# Designing a minibinder for a VapC toxin

An arginine on one of this toxin's helices offers a binder a lot: a positive charge, hydrogen-bond donors and a long stem for nonpolar side chains to lie against. The target is a VapC family toxin from a type II toxin-antitoxin system in Alphaproteobacteria, and the binder is an 86-residue miniprotein. All structures and binding effects described here come from computation, and none has been measured.

Target sequence: MRRASNAEGVPAPLVLLDTNVIVAALAEAHEHHRPSLALFAAEPPLNMAVAAHCYAEAFTTLTRRGLSVPFQWPPGEAWAALESVASVTRLVGLSPAQSFEAVRDFSASGQIGARIYDHMIGRAASACGAKILVTWNIGHFPRLGDGLEARTPIEVLAA

Starting binder: MKNLLKFIKNLVKGGGFSKESKEILKDFEELKKEHPDKKLSDRALVYILMGPFGSKKPMTKEEEKLFEKKGNDALFELIKEKRKKK

Predicted starting complex, target first:
Amino acid sequence: MRRASNAEGVPAPLVLLDTNVIVAALAEAHEHHRPSLALFAAEPPLNMAVAAHCYAEAFTTLTRRGLSVPFQWPPGEAWAALESVASVTRLVGLSPAQSFEAVRDFSASGQIGARIYDHMIGRAASACGAKILVTWNIGHFPRLGDGLEARTPIEVLAA
Amino acid sequence: MKNLLKFIKNLVKGGGFSKESKEILKDFEELKKEHPDKKLSDRALVYILMGPFGSKKPMTKEEEKLFEKKGNDALFELIKEKRKKK
């Protein structure tokens, strides 16, 4: 007897979106716009998460002058776009303890400055059980561990 | 899952989409009302917005391969015809 129509309890893998993917999806002028936006139209649908602090990072990018894309959006428009992303993704984040531990662990890496935010995104992806961290900055994530891999939107869409 | 059309409607209200893209969204909604029998796909709207009516940038070879045959020819022609009447 065959009953191929029923799901067998293998959930769609959770993917976590890096800030740069979100920003690219929101702006037609962004060089990576099309594949980033296409994630939201994927078939079958992706199980997508966004870390809470990535919304703050995205807001910063959208409301300031950009180098490649001249952002400087009004704050209300930036929020409306981010709220739209939140409405179709899972909100995740690090606990206060996890956030504090991330700084301590980052201190051992020899890396400095804003790279800590990449580290925190990677930690958020691990904490929520994501299998893929979707990013345009693959080189920022050389070691994620625990079966978590960094992939570009193009690589995710091609799979 | 997810109401894709609602997402797109809210998304294009942001500062990153052209006037043309907003007009395409309006045209799409009107066409769904005018042609209920054609089963116009919300997913196809995303691919139309990425094409010549929305984005002005040429597609890369990777994008062309990736999005090959993702559009909806009927939707594309209906939008093309509707915009000619403007």

That arginine is the target's R34, which starts out surrounded by binder M50, M59, E63 and F67. Elsewhere, binder F7 rests on target F40, S84, V85 and V88, and a binder loop hydrogen-bonds to target E28. Each design is built from the current lead, the best so far, and compared with it.

## The edges of the site

What does L66->W do in the binder's fourth helix?

Prediction: Computed binding goes down. Leucine lies against target I154, L157 and A158. Tryptophan keeps L157 and reaches A38 but leaves I154 and A158, while binder F67 loses touch with target R34. The broad indole probably fits this patch less neatly than leucine.

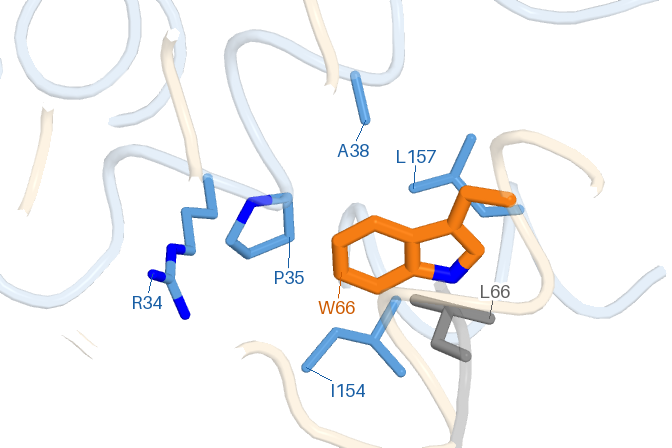
L66->W near target R34, I154 and L157, with the old binder laid onto the new pose, the old side chain gray, the new one orange and target residues blue. Throughout, dashed lines are the polar contacts of just the one model drawn; the text goes by what most predictions agree on, which may be fewer bonds.

How does R43->I + Y47->R fare in the third helix?

Prediction: The pair comes out behind in the prediction. Binder R43 donates hydrogen bonds to the backbone of target A41 and A42, which isoleucine's side chain cannot do. R47, replacing a tyrosine that only grazes the target, forms a salt bridge with target E43. That bridge apparently fails to make up the loss, though neither swap is tested alone.

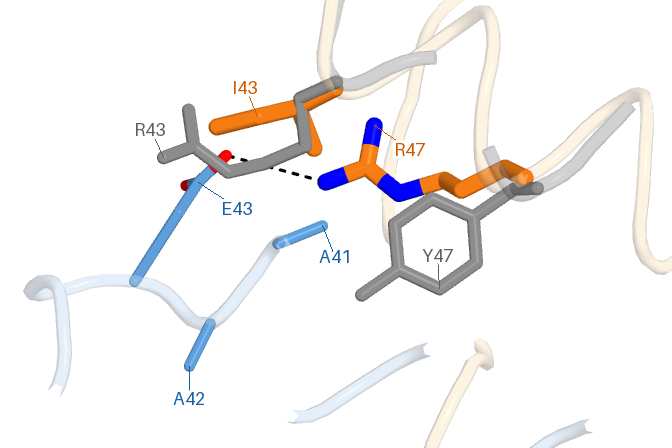
R43->I + Y47->R beside target A41, A42 and E43.

## Around the target's arginine

What comes of K13->R + K57->P, in the first helix and a loop by target R34?

Prediction: Predicted affinity rises, and this becomes the current lead. Binder P57 keeps the backbone hydrogen bond to target R34 but gives up lysine's bond to the H30 backbone, and binder S55 and P58 lose their bonds to R34. R13 has no lasting target contact. Binder L4 and K56 newly touch target A41 and E28, respectively, but the contacts alone hardly explain the gain. Proline may help by stiffening the loop.

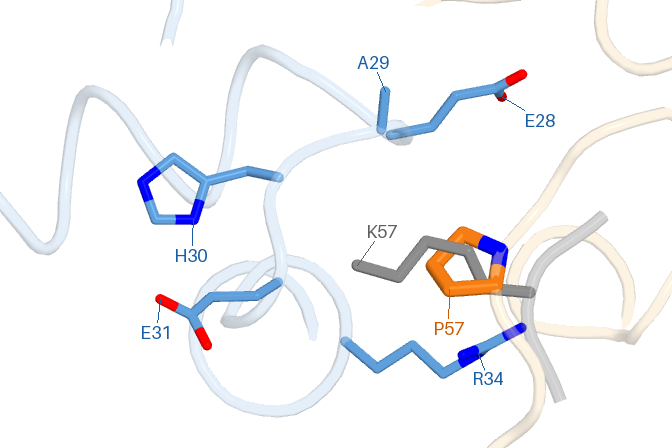
K57->P with target E28, H30, E31 and R34.

And M50->I, in the third helix?

Prediction: Predicted binding is improved, so I50 joins the current lead. Like methionine, it touches target R34 and hydrogen-bonds to it through the backbone. It also reaches target L37, as binder F17 now does. A branched, less flexible side chain seems to fill this nonpolar space better.

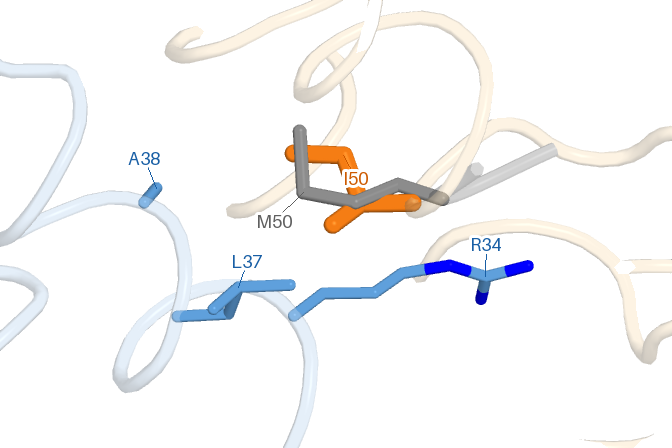
M50->I next to target R34, L37 and A38.

## The first helix and the loop that follows

What happens with F17->M + S18->R in the loop facing target E28?

Prediction: Computed binding drops sharply. Binder F17 spans target E28, H33 and L37, whereas methionine reaches only E28. R18 keeps the backbone hydrogen bond to E28 but loses serine's side-chain bond, and forms no salt bridge despite its charge. Either loss could be responsible.

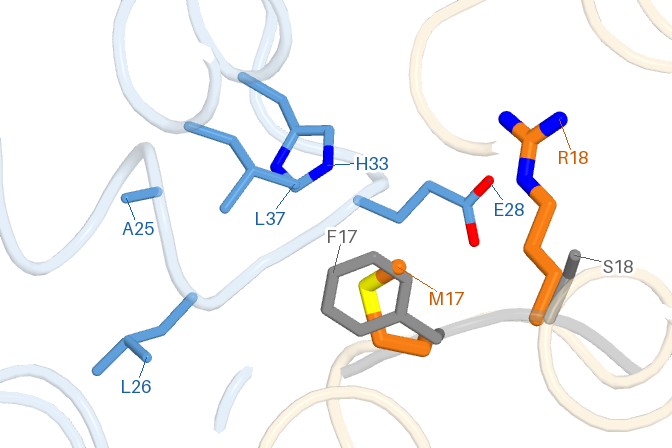
F17->M + S18->R near target E28, H33 and L37.

Does L11->I, in the first helix, make a difference?

Prediction: Predicted binding is essentially unchanged, and the swap is not kept. Both isomers sit against target L26, which seems to accept either shape. Binder P58 regains its backbone bond to target R34 with no evident benefit.

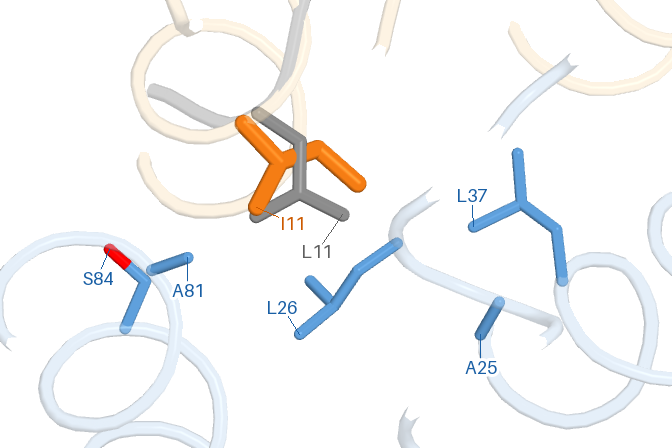
L11->I beside target L26, L37 and S84.

What about L11->I + G15->P + K26->E + F28->Y?

Prediction: The combination comes out ahead in the prediction, and all four swaps pass into the current lead. Binder G15 only brushes target W73 and E77, while proline settles against both. I11 still meets target L26, and the binder's E26 and Y28, in its second helix, stay off the interface. Since L11->I is neutral alone, proline's added surface and rigidity are a plausible cause, but an unproven one.

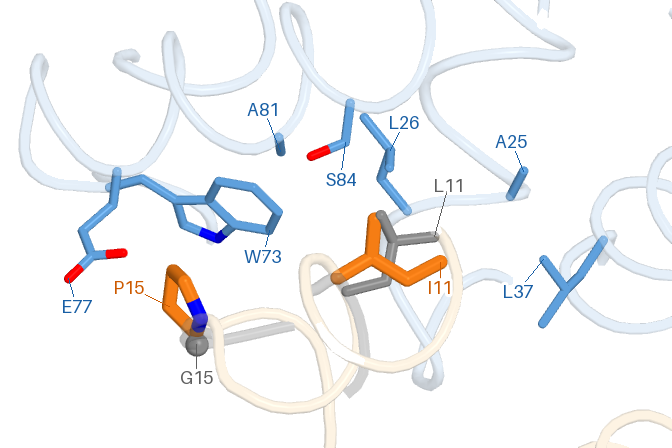
L11->I + G15->P with target L26, W73 and E77.

## Across the central face

How does the binder respond to G16->N + V46->W + P58->E + E62->W?

Prediction: The set is predicted to be severely damaging, and no reliable bound arrangement emerges. In the current lead, binder G16 pairs backbones with target E28, V46 lies on target L37 and A41, P58 bonds to R34, and E62 skims I154. With the new contacts unknown, no single swap can be blamed.

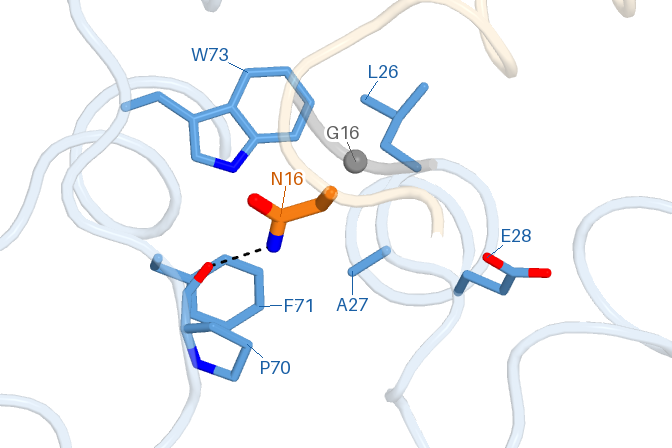
G16->N near target L26, A27, E28 and W73.

Where does G54->L + F67->I, in a loop and the fourth helix, leave things?

Prediction: Predicted affinity falls. Binder F67 covers target R34 and A38, while the smaller isoleucine reaches only R34. Position 54 stays clear of the target either way, but binder P58 loses its bond to R34. Glycine allows backbone angles that leucine disfavors, so a disturbed loop is one possible cause.

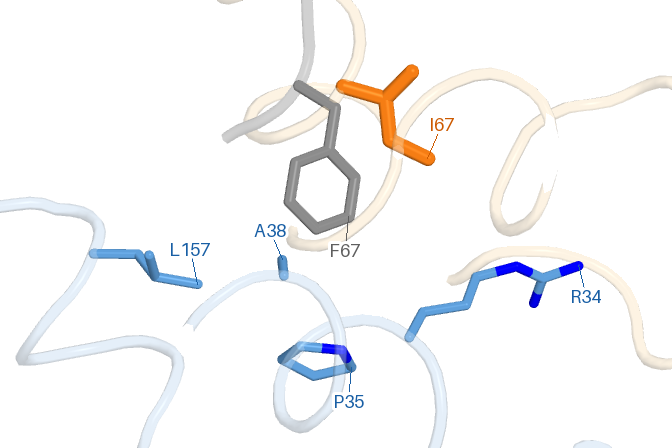
F67->I beside target R34, P35 and A38.

What follows from P57->D + M59->I + E63->R + L66->I?

Prediction: Predicted binding is greatly reduced. Binder positions 57, 59 and 63 all abandon target R34 and turn up at target I154, A158 and L157, respectively, while I66 loses its hold on the target. Reversing the charge at 63 removes the salt bridge to R34 and probably adds repulsion, though the other swaps may share the blame.

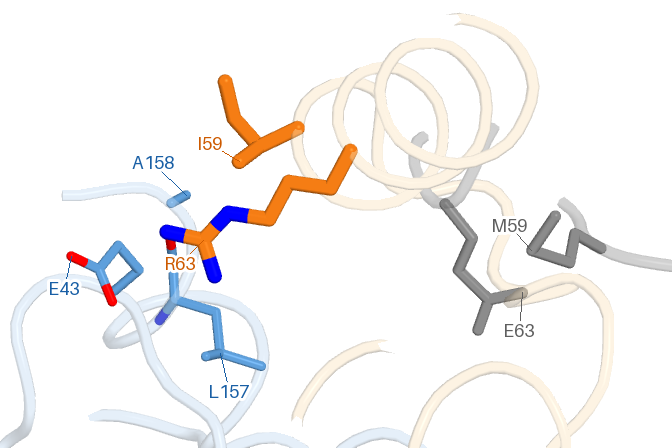
M59->I + E63->R with target E43, L157 and A158, the old binder laid onto the new pose.

How does the polar pair S18->N + I50->D do?

Prediction: This design falls behind in the prediction. Binder N18 preserves serine's hydrogen bonds to target E28. D50 gains a hydrogen bond to target H33 but loses L37 and makes no salt bridge with R34. Binder L66 also slips off target I154 and A158. Placing a carboxylate in a largely nonpolar spot looks like the costlier change.

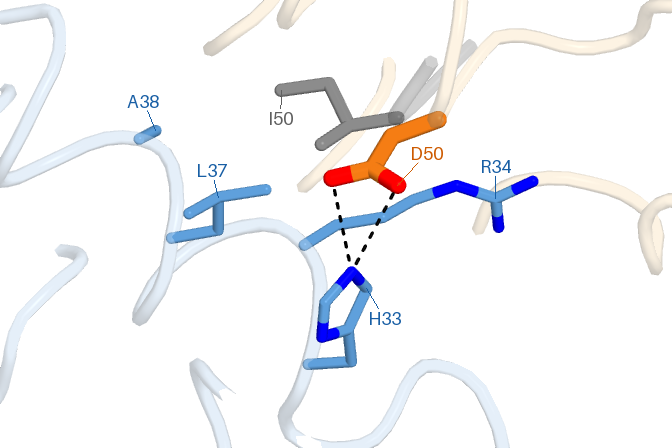
I50->D among target H33, R34, L37 and A38.

## The third and fourth helices and their neighbors

What is the effect of I48->A in the third helix?

Prediction: The swap is predicted to be tolerated, without displacing the current lead. Neither side chain engages the target, which probably explains why trimming it matters so little.

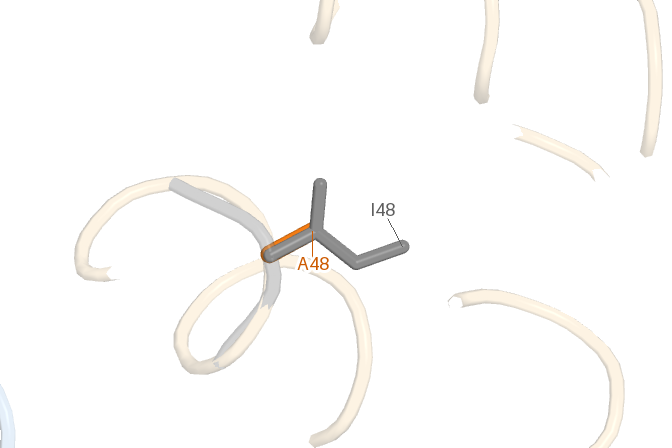
I48->A, with no target residue close enough to draw.

What does F67->I + A74->E bring?

Prediction: Computed binding stays about level, and the current lead stands. Binder I67 again loses target A38, which binder I50 now picks up, and E74 in the fifth helix is away from the interface. So the ring at 67 appears dispensable. That casts suspicion on G54->L in the earlier pairing, unless E74 compensates here.

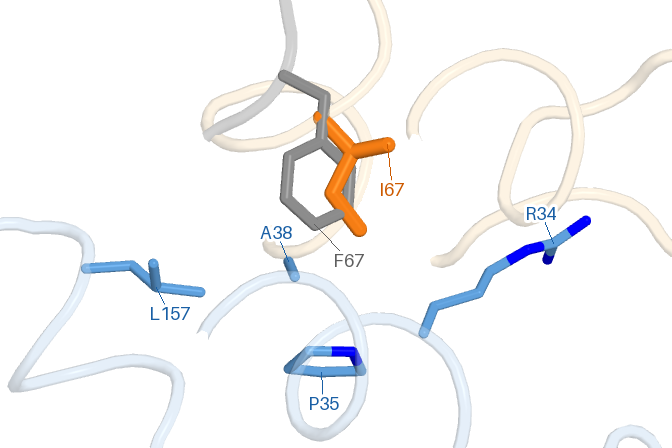
F67->I near target R34, A38 and L157.

What happens when F7->K + E63->F changes both sides of the interface?

Prediction: Predicted affinity falls steeply. Binder F7 nestles among target L37, F40, S84, V85 and V88, and lysine retains only V88. Phenylalanine at 63 loses the salt bridge to target R34 and finds no stable contact in exchange. A charge now faces a greasy patch and a ring replaces an ion pair, so both swaps probably hurt.

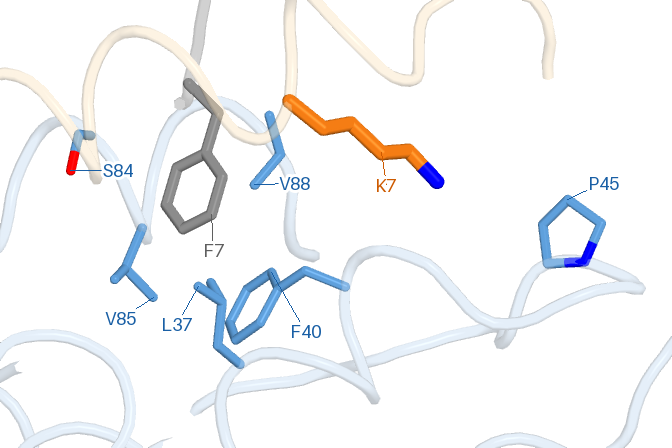
F7->K with target L37, F40, S84, V85 and V88.

How does V46->W + M59->Q turn out?

Prediction: Computed binding goes far down, and the binder shifts on the target. W46 adds target F40 to valine's L37 and A41, but Q59 leaves R34. Binder R43 loses its bond to target A42, and binder I50 its bond to R34. Tryptophan may be wedging the surfaces apart. That would fit its earlier appearance, though it is never tested alone.

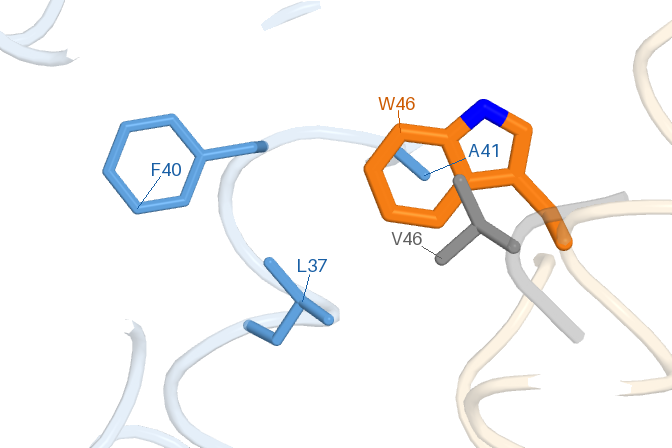
V46->W against target L37, F40 and A41.

## The binder's periphery

Does N72->D, in the loop after the fourth helix, matter?

Prediction: Predicted binding is about the same, and the current lead keeps N72. Neither the amide nor the acid has a target partner, so the added charge seems to go unnoticed.

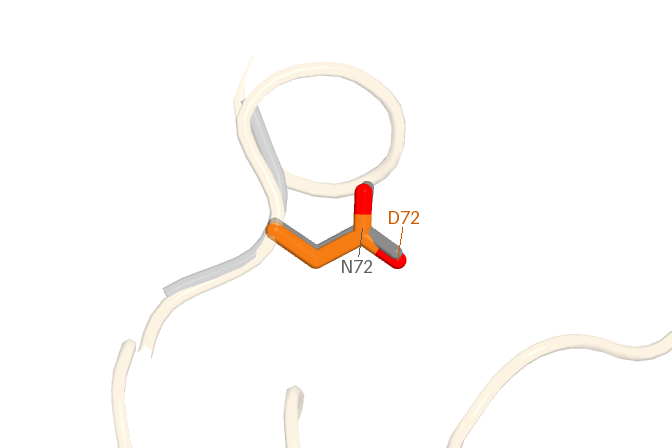
N72->D, with no target residue near enough to show.

And I8->L, in the first helix?

Prediction: This swap is predicted to be tolerated, with no gain, and is not carried forward. Both side chains merely graze target L37, so their branching probably counts for little.

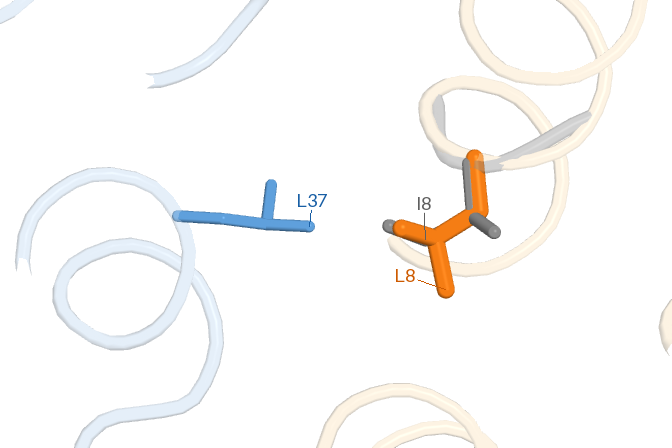
I8->L beside target L37.

## The whole interface

The best design carries L11->I + K13->R + G15->P + K26->E + F28->Y + M50->I + K57->P. Its predicted binding is far better than the starting binder's, and its interface is modelled with confidence.

Final binder: MKNLLKFIKNIVRGPGFSKESKEILEDYEELKKEHPDKKLSDRALVYILIGPFGSKPPMTKEEEKLFEKKGNDALFELIKEKRKKK

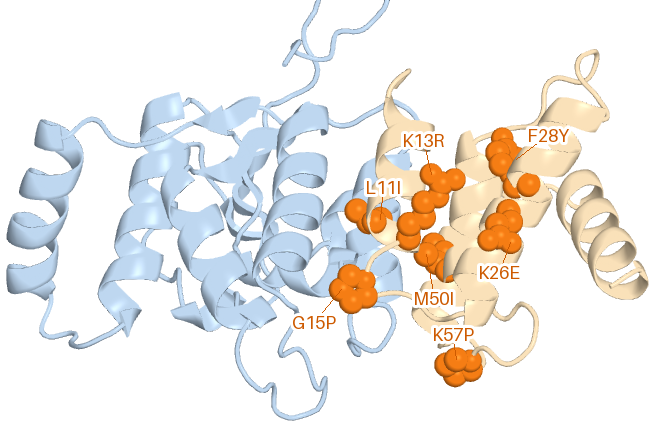
The final complex, with the target pale blue, the binder pale orange and side chains that differ from the start as orange spheres.

Around target R34, the predictions favor an acid at binder position 63, methionine at 59 and a loop that offers backbone hydrogen bonds, with proline at 57. Isoleucine at 50, bridging target R34 and L37, is the one improvement traced to a single swap.

Along the nonpolar surface, they favor the ring of binder F7 by target F40 and V88, a compact V46 on L37 and A41, and L66 against I154, L157 and A158. Binder position 11 accepts leucine or isoleucine, and 67 appears to allow isoleucine in place of phenylalanine.

At the rim, the favored arrangement has binder P15 on target W73 and E77, and F17 across H33 and L37. Binder G16 and S18 hydrogen-bond to target E28, while binder R43 bonds to the backbone of A41 and A42.

The predictions argue against tryptophan at binder position 66. With less certainty, since these swaps come in groups, they also discourage tryptophan at 46, a charge at 7 or 50, replacing G54, and giving up F17, R43 or E63.